# Editing a minibinder against a cupin type-2 domain-containing protein

The target is a cupin type-2 domain-containing protein, possibly a single domain of it. Its binding site combines strands rich in nonpolar side chains with loops bearing mostly polar and charged ones.

Target sequence: MDKGFSKDLSELMQFPTEGIFSTVLAKDEGYNYTLMCLAAGTNIDEHTSTKTGVVQVLKGKGIFRLFDKDIEMKEGTFIFMPANAPHSLHADEDLAILLCLTK

Starting binder, 75 residues: GEKRIDINEEEYLRYTATETPDGIIVFLVRVFDRDGNFLKSTRFVQLATEPRYADFEVQLEFFYRIEDAAEAVRR

Co-folded model of the target and the binder:
């Protein structure tokens, strides 16, 4: 029986000098929850996912493009991405997000 | 050593994995077309915990749509 767990994400946040520091929090066949810490200036080029996604901004600022819309990312921003939705991201400063992908 | 993973018929990636004394693994991923032209690079970082490379495998699946990233990394 899986008993679950808890973690303080603010203690897990680590920002690299460049690129993306990823920490998988929980993963199974139907879901993937990952903490992603992007260094300022990092871009994630347009792509899609076969899974439905949530992006919850925990810290920092950036721009998230979902289809043809630009969404301001700031602490508290919640983004829902349907499966196969085109999206891209640019970190304006060190940016921490919780990425939740589900089938 | 540098490893190669095919992404699709048009692209492949090469990556290196370097573990630091601080318990961090740094992956440098470079993407190429079939003619060997460099297209882009991304640096991924994770903690050196077990299972090894688990975070990197998620990134490969998500960013490059590599369905069996665990098997691809094991080779």
């Amino acid at each position: 029986m899986d008993k679950g767990f808890s973690k303080d994400l603010s203690e897990l946040m680590q920002f690299p000098t460049e690129g993306i520091f990823s920490t998988v929090l929980a993963k199974d066949e139907g879901y993937n929850y990952t903490l992603m810490c992007l260094a300022a200036g990092t871009n994630i080029d347009e792509h899609t996912s076969t899974k439905t996604g949530v992006v919850q901004v925990l810290k920092g600022k950036g721009i998230f493009r979902l289809f043809d819309k630009d969404i301001e990312m700031k602490e508290g921003t919640f983004i829902f991405m349907p499966a196969n939705a085109p999206h891209s991201l640019h970190a304006d400063e060190d940016l921490a997000i919780l990425l939740c992908l589900t089938k | 050593g540098e490893k190669r993973i095919d992404i699709n018929e048009e692209e492949y990636l090469r990556y290196t994995a370097t573990e630091t004394p601080d318990g961090i693994i740094v992956f440098l991923v470079r993407v190429f077309d079939r003619d060997g032209n460099f297209l882009k690079s991304t640096r991924f970082v994770q903690l050196a915990t077990e299972p090894r490379y688990a975070d990197f495998e998620v990134q490969l699946e998500f960013f490059y749509r590599i369905e069996d990233a665990a098997e691809a990394v094991r080779r």

All structures and binding outcomes here are computed, and none has been tested by experiment. Each mutant edits the incumbent, the best binder so far, and is compared with it.

## p.Gln46Met

How, briefly, does p.Gln46Met change binding?

Prediction: It erodes binding, and the incumbent stays. Gln46, on binder strand 4, only grazes target Phe21 and Ser22. With methionine, the binder cannot be placed reliably, a loss that such light contacts do not explain.

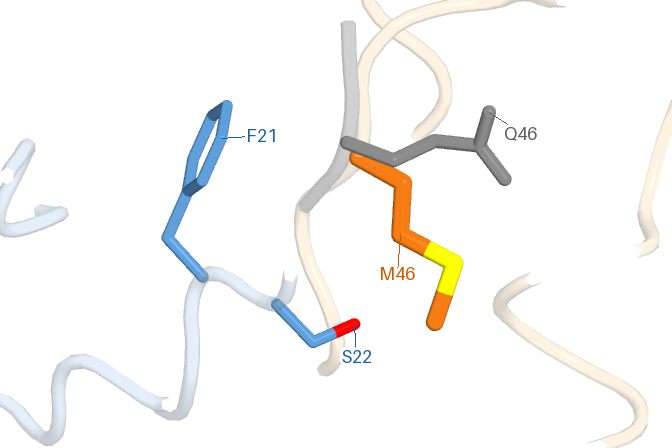
Binder p.Gln46Met with target Phe21 and Ser22, showing the old side chain gray, the new orange and target residues blue. In every panel, a dashed line is a polar contact in that particular model; a bond that most other predictions lack is treated as absent in the text.

## p.Gln46His and p.Val58Asn

Do p.Gln46His and p.Val58Asn hurt binding?

Prediction: Yes, severely, and neither is kept. Val58, on binder helix 1, rests against target Val24, Lys27 and Asn32. The mutant has no dependable bound structure. A polar amide may suit that packing poorly, but the histidine replacing binder Gln46 could also be responsible.

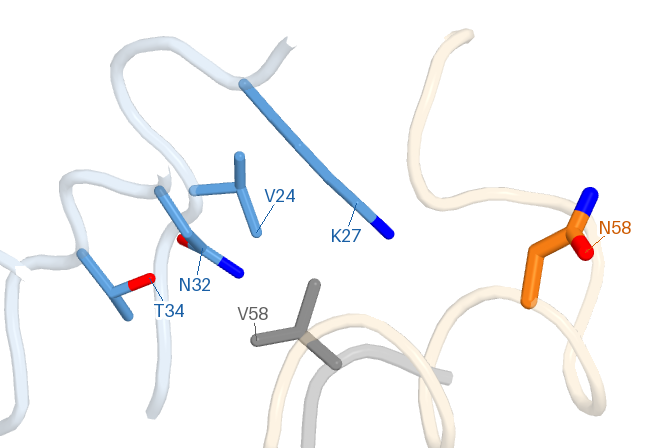
Binder p.Val58Asn, overlaid on the incumbent's pose, with target Val24, Lys27, Asn32 and Thr34.

## p.Arg43Glu

How does p.Arg43Glu stack up against the incumbent?

Prediction: Far behind it, so it is dropped. Arg43, on binder strand 4, lies against target Glu18, hydrogen-bonds to its backbone, and pairs backbones with target Ile20. The mutant's placement is uncertain, but charge reversal plausibly brings repulsion from target Glu18.

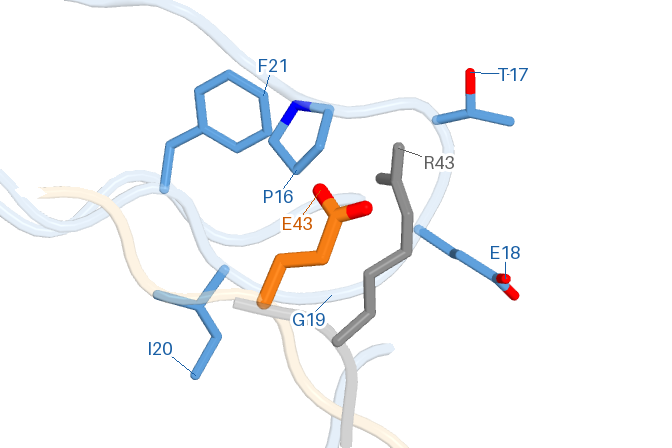
Binder p.Arg43Glu with target residues Pro16 through Phe21.

## p.Phe62His and p.Phe63Gln

Do p.Phe62His and p.Phe63Gln do anything to binding?

Prediction: Yes, they weaken it greatly, and the incumbent stands. On helix 1, binder Phe62 meets target His47, Ser49, Leu99 and Leu101, while binder Phe63 meets target Ile20, Met36, Ile44 and His47. No convincing complex emerges. Polar replacements probably suit this largely nonpolar surface poorly, though their effects cannot be separated.

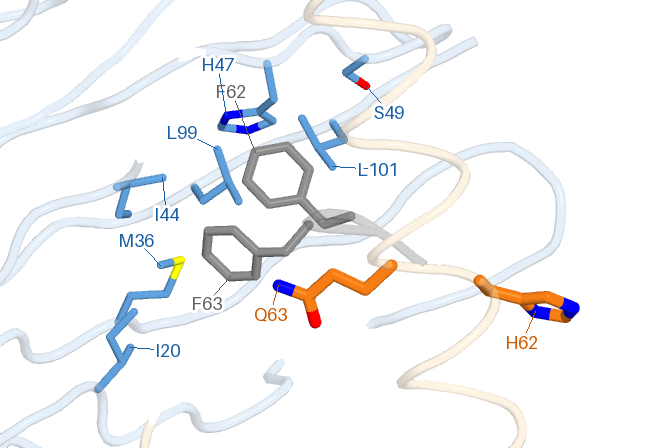
Binder p.Phe62His and p.Phe63Gln, overlaid on the incumbent's pose, with target Met36, Ile44, His47 and Leu99.

## p.Phe44Tyr and p.Asp55Leu

Any binding benefit from p.Phe44Tyr with p.Asp55Leu?

Prediction: None. The pair is a large liability and is discarded. Binder Phe44, on strand 4, leans on target Ile20. Binder Asp55, on helix 1, contacts target Ser22, Thr23 and Val24, hydrogen-bonding to the last one's backbone. The added hydroxyl or the bulkier leucine may fit badly, but no reliable pose shows which.

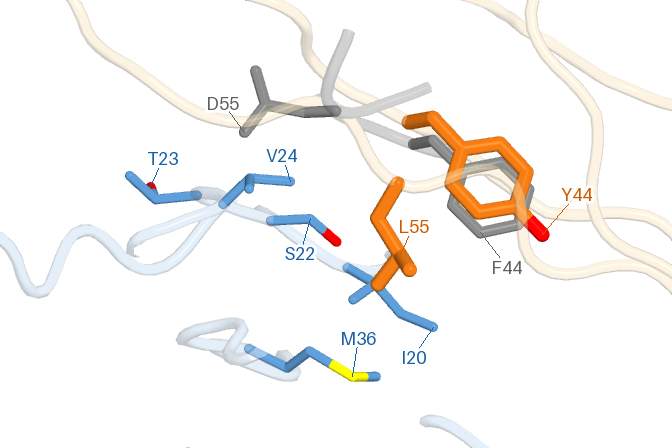
Binder p.Phe44Tyr and p.Asp55Leu, overlaid on the incumbent's pose, with target Ile20, Ser22, Thr23 and Val24.

## p.Val58Asp and p.Phe62Trp

Is binding diminished with p.Val58Asp and p.Phe62Trp?

Prediction: Yes, diminished, so the incumbent remains. Both edits alter helix side chains that nestle against target strands, and the new contacts are uncertain. Burying a charge may be costly, or tryptophan may crowd target Leu99 and Leu101.

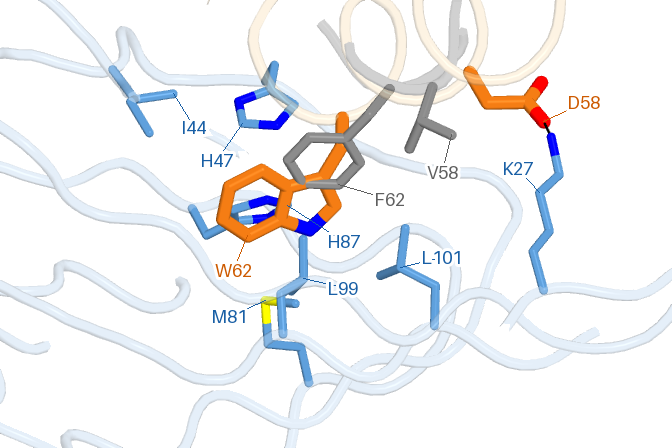
Binder p.Val58Asp and p.Phe62Trp with target Lys27, His47, Leu99 and Leu101.

## p.Lys40Arg and p.Phe44Val

In short, how do p.Lys40Arg and p.Phe44Val change binding?

Prediction: They erode it and are dropped. On strand 4, binder Lys40 forms a salt bridge with target Asp45, and binder Phe44 covers target Ile20. The mutant cannot be positioned confidently. Arginine keeps the charge but changes its geometry, while valine shortens the nonpolar reach; either could matter.

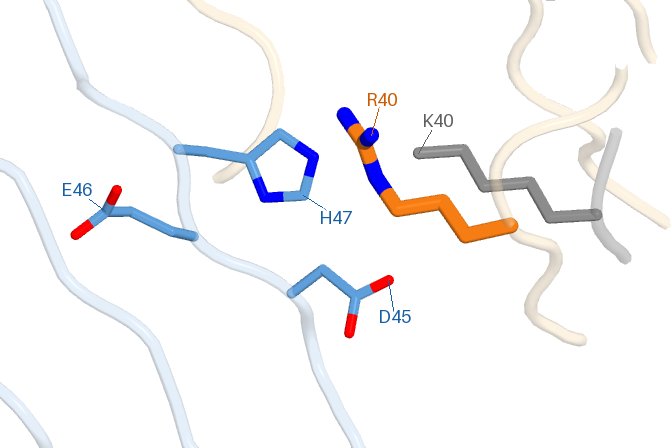
Binder p.Lys40Arg with target Asp45, Glu46 and His47.

## p.Val58Thr and p.Phe62His

Do p.Val58Thr and p.Phe62His hurt binding?

Prediction: Yes, badly, and the incumbent holds. Both roughly preserve shape while adding polarity where the binder helix meets target Val24, Leu99 and Leu101. This suggests that nonpolar character matters at one or both positions, although no trustworthy pose confirms it.

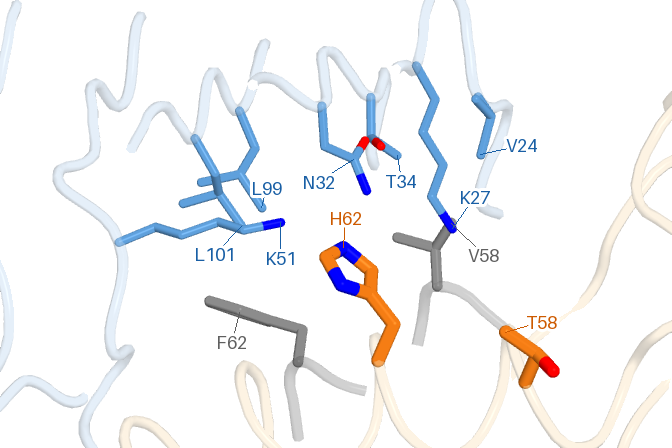
Binder p.Val58Thr and p.Phe62His, overlaid on the incumbent's pose, with target Val24, Asn32, Leu99 and Leu101.

## p.Val45Tyr and p.Asp55Ala

How does p.Val45Tyr with p.Asp55Ala compare with the incumbent?

Prediction: Far ahead of it, and this mutant becomes the incumbent. On strand 4, binder Tyr45 keeps valine's contact with target Phe21 and its backbone pairing with target Ile20 and Ser22. It also reaches target Pro16 and hydrogen-bonds to the backbone of target Glu18. Binder Ala55 still touches target Ser22 but gives up Thr23 and Val24.

Elsewhere, binder Arg43 trades its hydrogen bond to target Glu18's backbone for a salt bridge, binder Glu50 hydrogen-bonds to target Val24's backbone, and binder Glu57 pairs with target Lys27. Binder Val58 and Phe62 lose target Val24 and Ser49, respectively. The gain may reflect broader aromatic packing, removal of a partly buried charge, or both.

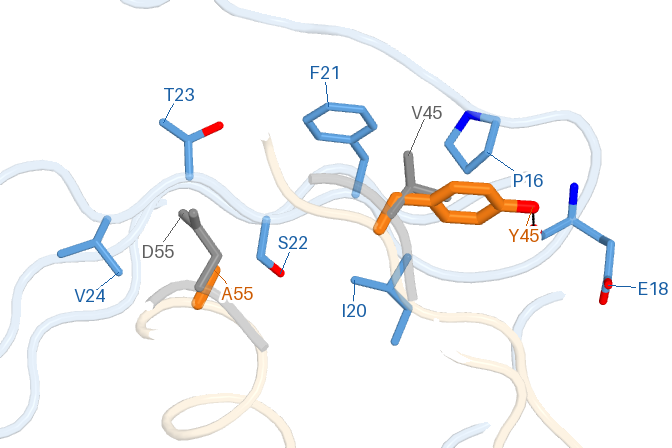
Binder p.Val45Tyr and p.Asp55Ala with target Pro16, Glu18, Phe21 and Ser22.

## p.Glu61Asp

Does p.Glu61Asp do anything to binding?

Prediction: Not really, so the incumbent keeps Glu61. Either acid on binder helix 1 forms a salt bridge with target Lys51, which apparently tolerates the shorter side chain.

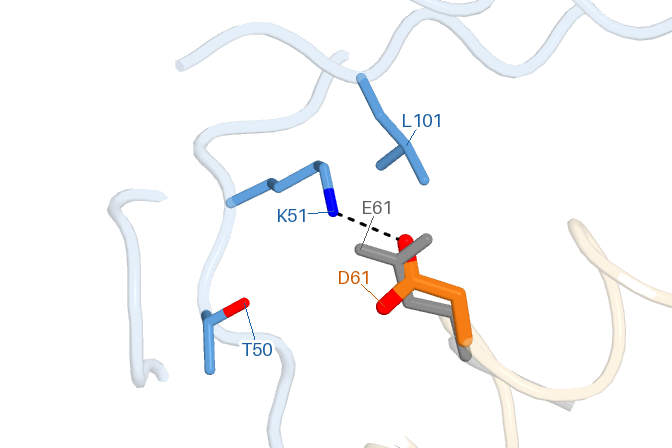
Binder p.Glu61Asp with target Thr50, Lys51 and Leu101.

## p.Val58Leu and p.Phe63Ala

Any binding benefit from p.Val58Leu with p.Phe63Ala?

Prediction: None. The pair is a liability and is not kept. Binder Leu58 retains target Asn32 and Thr34 and adds Leu99 and Leu101. Binder Ala63, however, loses the ring's packing against target Ile20, Met36 and Ile44, merely brushing Ile44 and His47. Although binder Phe62 now reaches target Ile44, alanine may leave too much space, or leucine may fit awkwardly.

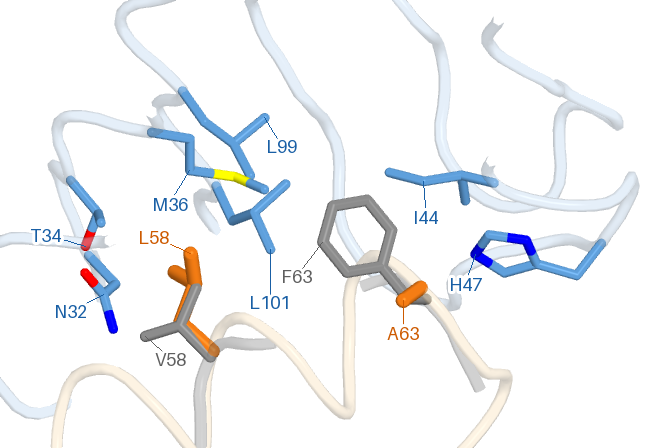
Binder p.Val58Leu and p.Phe63Ala with target Asn32, Thr34, Ile44 and Leu99.

## p.Phe63Val

Is binding diminished with p.Phe63Val?

Prediction: No, it is greatly enhanced, giving a new incumbent. Binder Val63 holds target Ile44 but gives up Ile20 and Met36. Binder Phe62 gains target Ile44, while binder Arg43 loses its packing against target Glu18. A compact nonpolar side chain may let the helix seat better, so touching more residues need not mean a better fit.

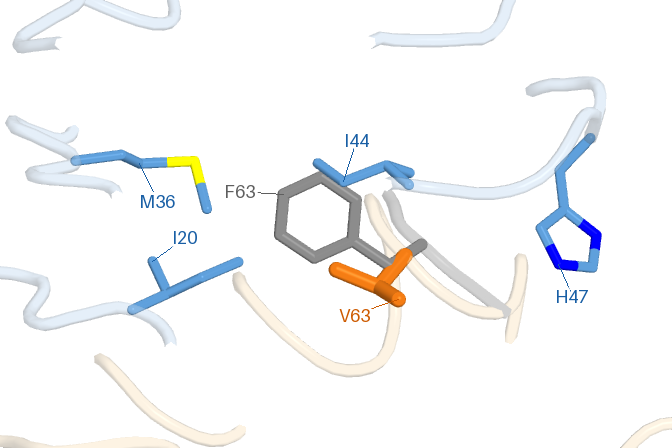
Binder p.Phe63Val with target Ile20, Met36, Ile44 and His47.

## p.Tyr45Phe and p.Tyr64Phe

How, briefly, do p.Tyr45Phe and p.Tyr64Phe change binding?

Prediction: They leave it about as is, and the incumbent stays. Binder Phe45 loses the hydrogen bond to target Glu18 but keeps its backbone pairing and lies against target Pro16, Ile20 and Phe21. On the helix, binder Tyr64 skims target His47, whereas Phe64 makes no lasting contact. Binder Glu50 also slips off target Thr23. Both hydroxyls appear dispensable.

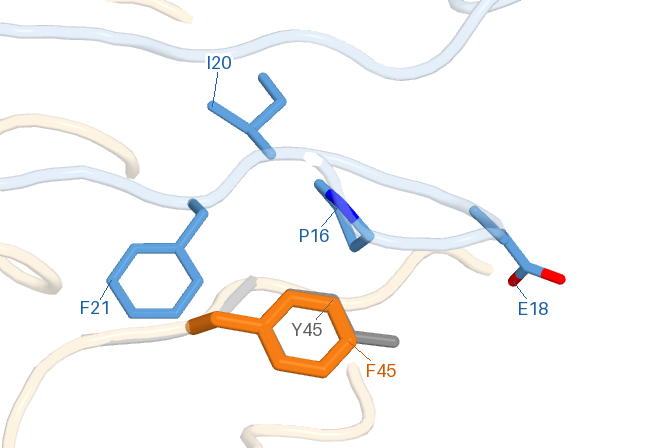
Binder p.Tyr45Phe with target Pro16, Glu18, Ile20 and Phe21.

## p.Gln59Met and p.Arg65Gly

Do p.Gln59Met and p.Arg65Gly hurt binding?

Prediction: No, they help, and this mutant becomes the incumbent. On helix 1, binder Met59 gives up glutamine's hydrogen bond to target Ser22 but spans target Ile20, Ser22 and Met36. In the following loop, binder Gly65 loses arginine's hydrogen bond and packing with target Thr48.

Binder Thr42 gains a hydrogen bond to target Glu18, and binder Val58 and Glu61 reach target Met36 and Leu101, respectively. Flexible, nonpolar methionine plausibly suits this patch, though glycine may contribute by relaxing the loop.

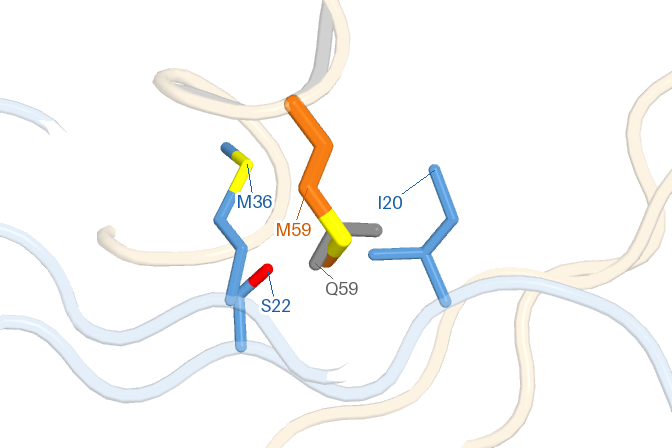
Binder p.Gln59Met with target Ile20, Ser22 and Met36.

## p.Glu67Ser

How does p.Glu67Ser stack up against the incumbent?

Prediction: Roughly level, so it is not adopted. Glu67, in a binder loop, touches and hydrogen-bonds to target Thr50, which serine scarcely reaches. That contact seems to add little, perhaps because water competes for it.

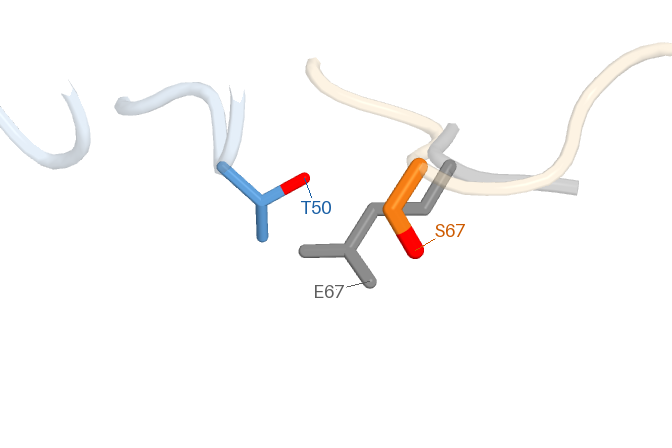
Binder p.Glu67Ser with target Thr50.

## p.Phe44Tyr and p.Val63Asn

Do p.Phe44Tyr and p.Val63Asn affect binding at all?

Prediction: Yes, they weaken it sharply and are discarded. Binder Phe44 rests on target Ile20, while binder Val63 meets target Ile44 and hydrogen-bonds through its backbone to target His47. The mutant's bound arrangement is unresolved. Both edits put polar groups at nonpolar contacts, and either could cause the loss.

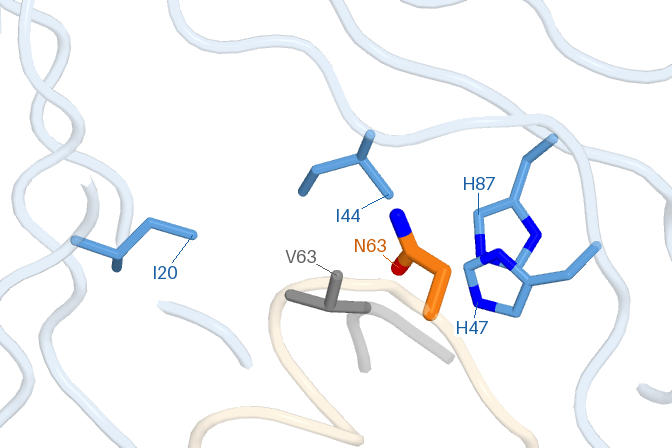
Binder p.Val63Asn, overlaid on the incumbent's pose, with target Ile20, Ile44, His47 and His87.

## p.Arg43Tyr

Any binding benefit from p.Arg43Tyr?

Prediction: No real benefit or harm, and the incumbent remains. Binder Tyr43 replaces the salt bridge to target Glu18 with packing and preserves backbone pairing with target Ile20. Binder Thr42 loses its hydrogen bond to target Glu18. A positive charge thus appears optional here.

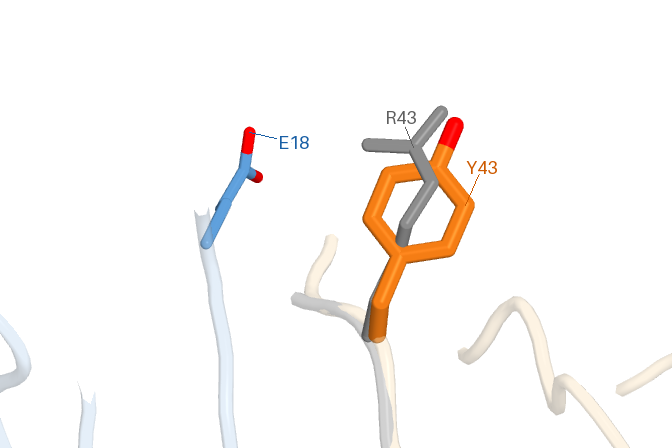
Binder p.Arg43Tyr with target Glu18.

## What this target wants from a binder

The best design carries p.Val45Tyr, p.Asp55Ala, p.Gln59Met, p.Phe63Val and p.Arg65Gly. Its predicted binding is far better than the start's, and its interface is confidently modeled.

Final sequence: GEKRIDINEEEYLRYTATETPDGIIVFLVRVFDRDGNFLKSTRFYQLATEPRYAAFEVMLEFVYGIEDAAEAVRR

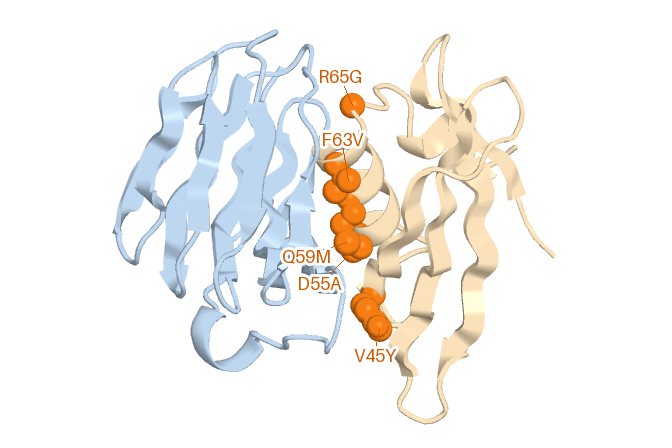
The final complex, with the target pale blue, the binder pale orange and side chains differing from the start as orange spheres.

The predictions favor a binder strand whose positions 43 and 45 pair with the backbone of target Ile20 and Ser22. Binder Phe44 covers target Ile20, and binder Ile24 and Leu47 meet target Phe21. Either tyrosine or phenylalanine serves at binder position 45, against target Pro16 and Phe21. Binder position 43 accepts arginine or tyrosine, but glutamate is best avoided beside target Glu18.

On the binder helix, they favor nonpolar side chains of suitable size: small Ala55, compact Val58 and Val63, flexible Met59, and aromatic Phe62, which reaches target Met36, Ile44, Val55, Ile97 and Leu99. Of these preferences, only valine over phenylalanine at 63 is isolated by a single edit. Added polarity at binder positions 44, 58, 62 and 63 looks unfavorable, though that evidence comes from paired edits.

Along the target's loops, the favored design keeps salt bridges from binder Lys40 to target Asp45 and from binder Glu61 to target Lys51. Aspartate is predicted to serve about equally at 61, and binder Glu67's hydrogen bond appears expendable.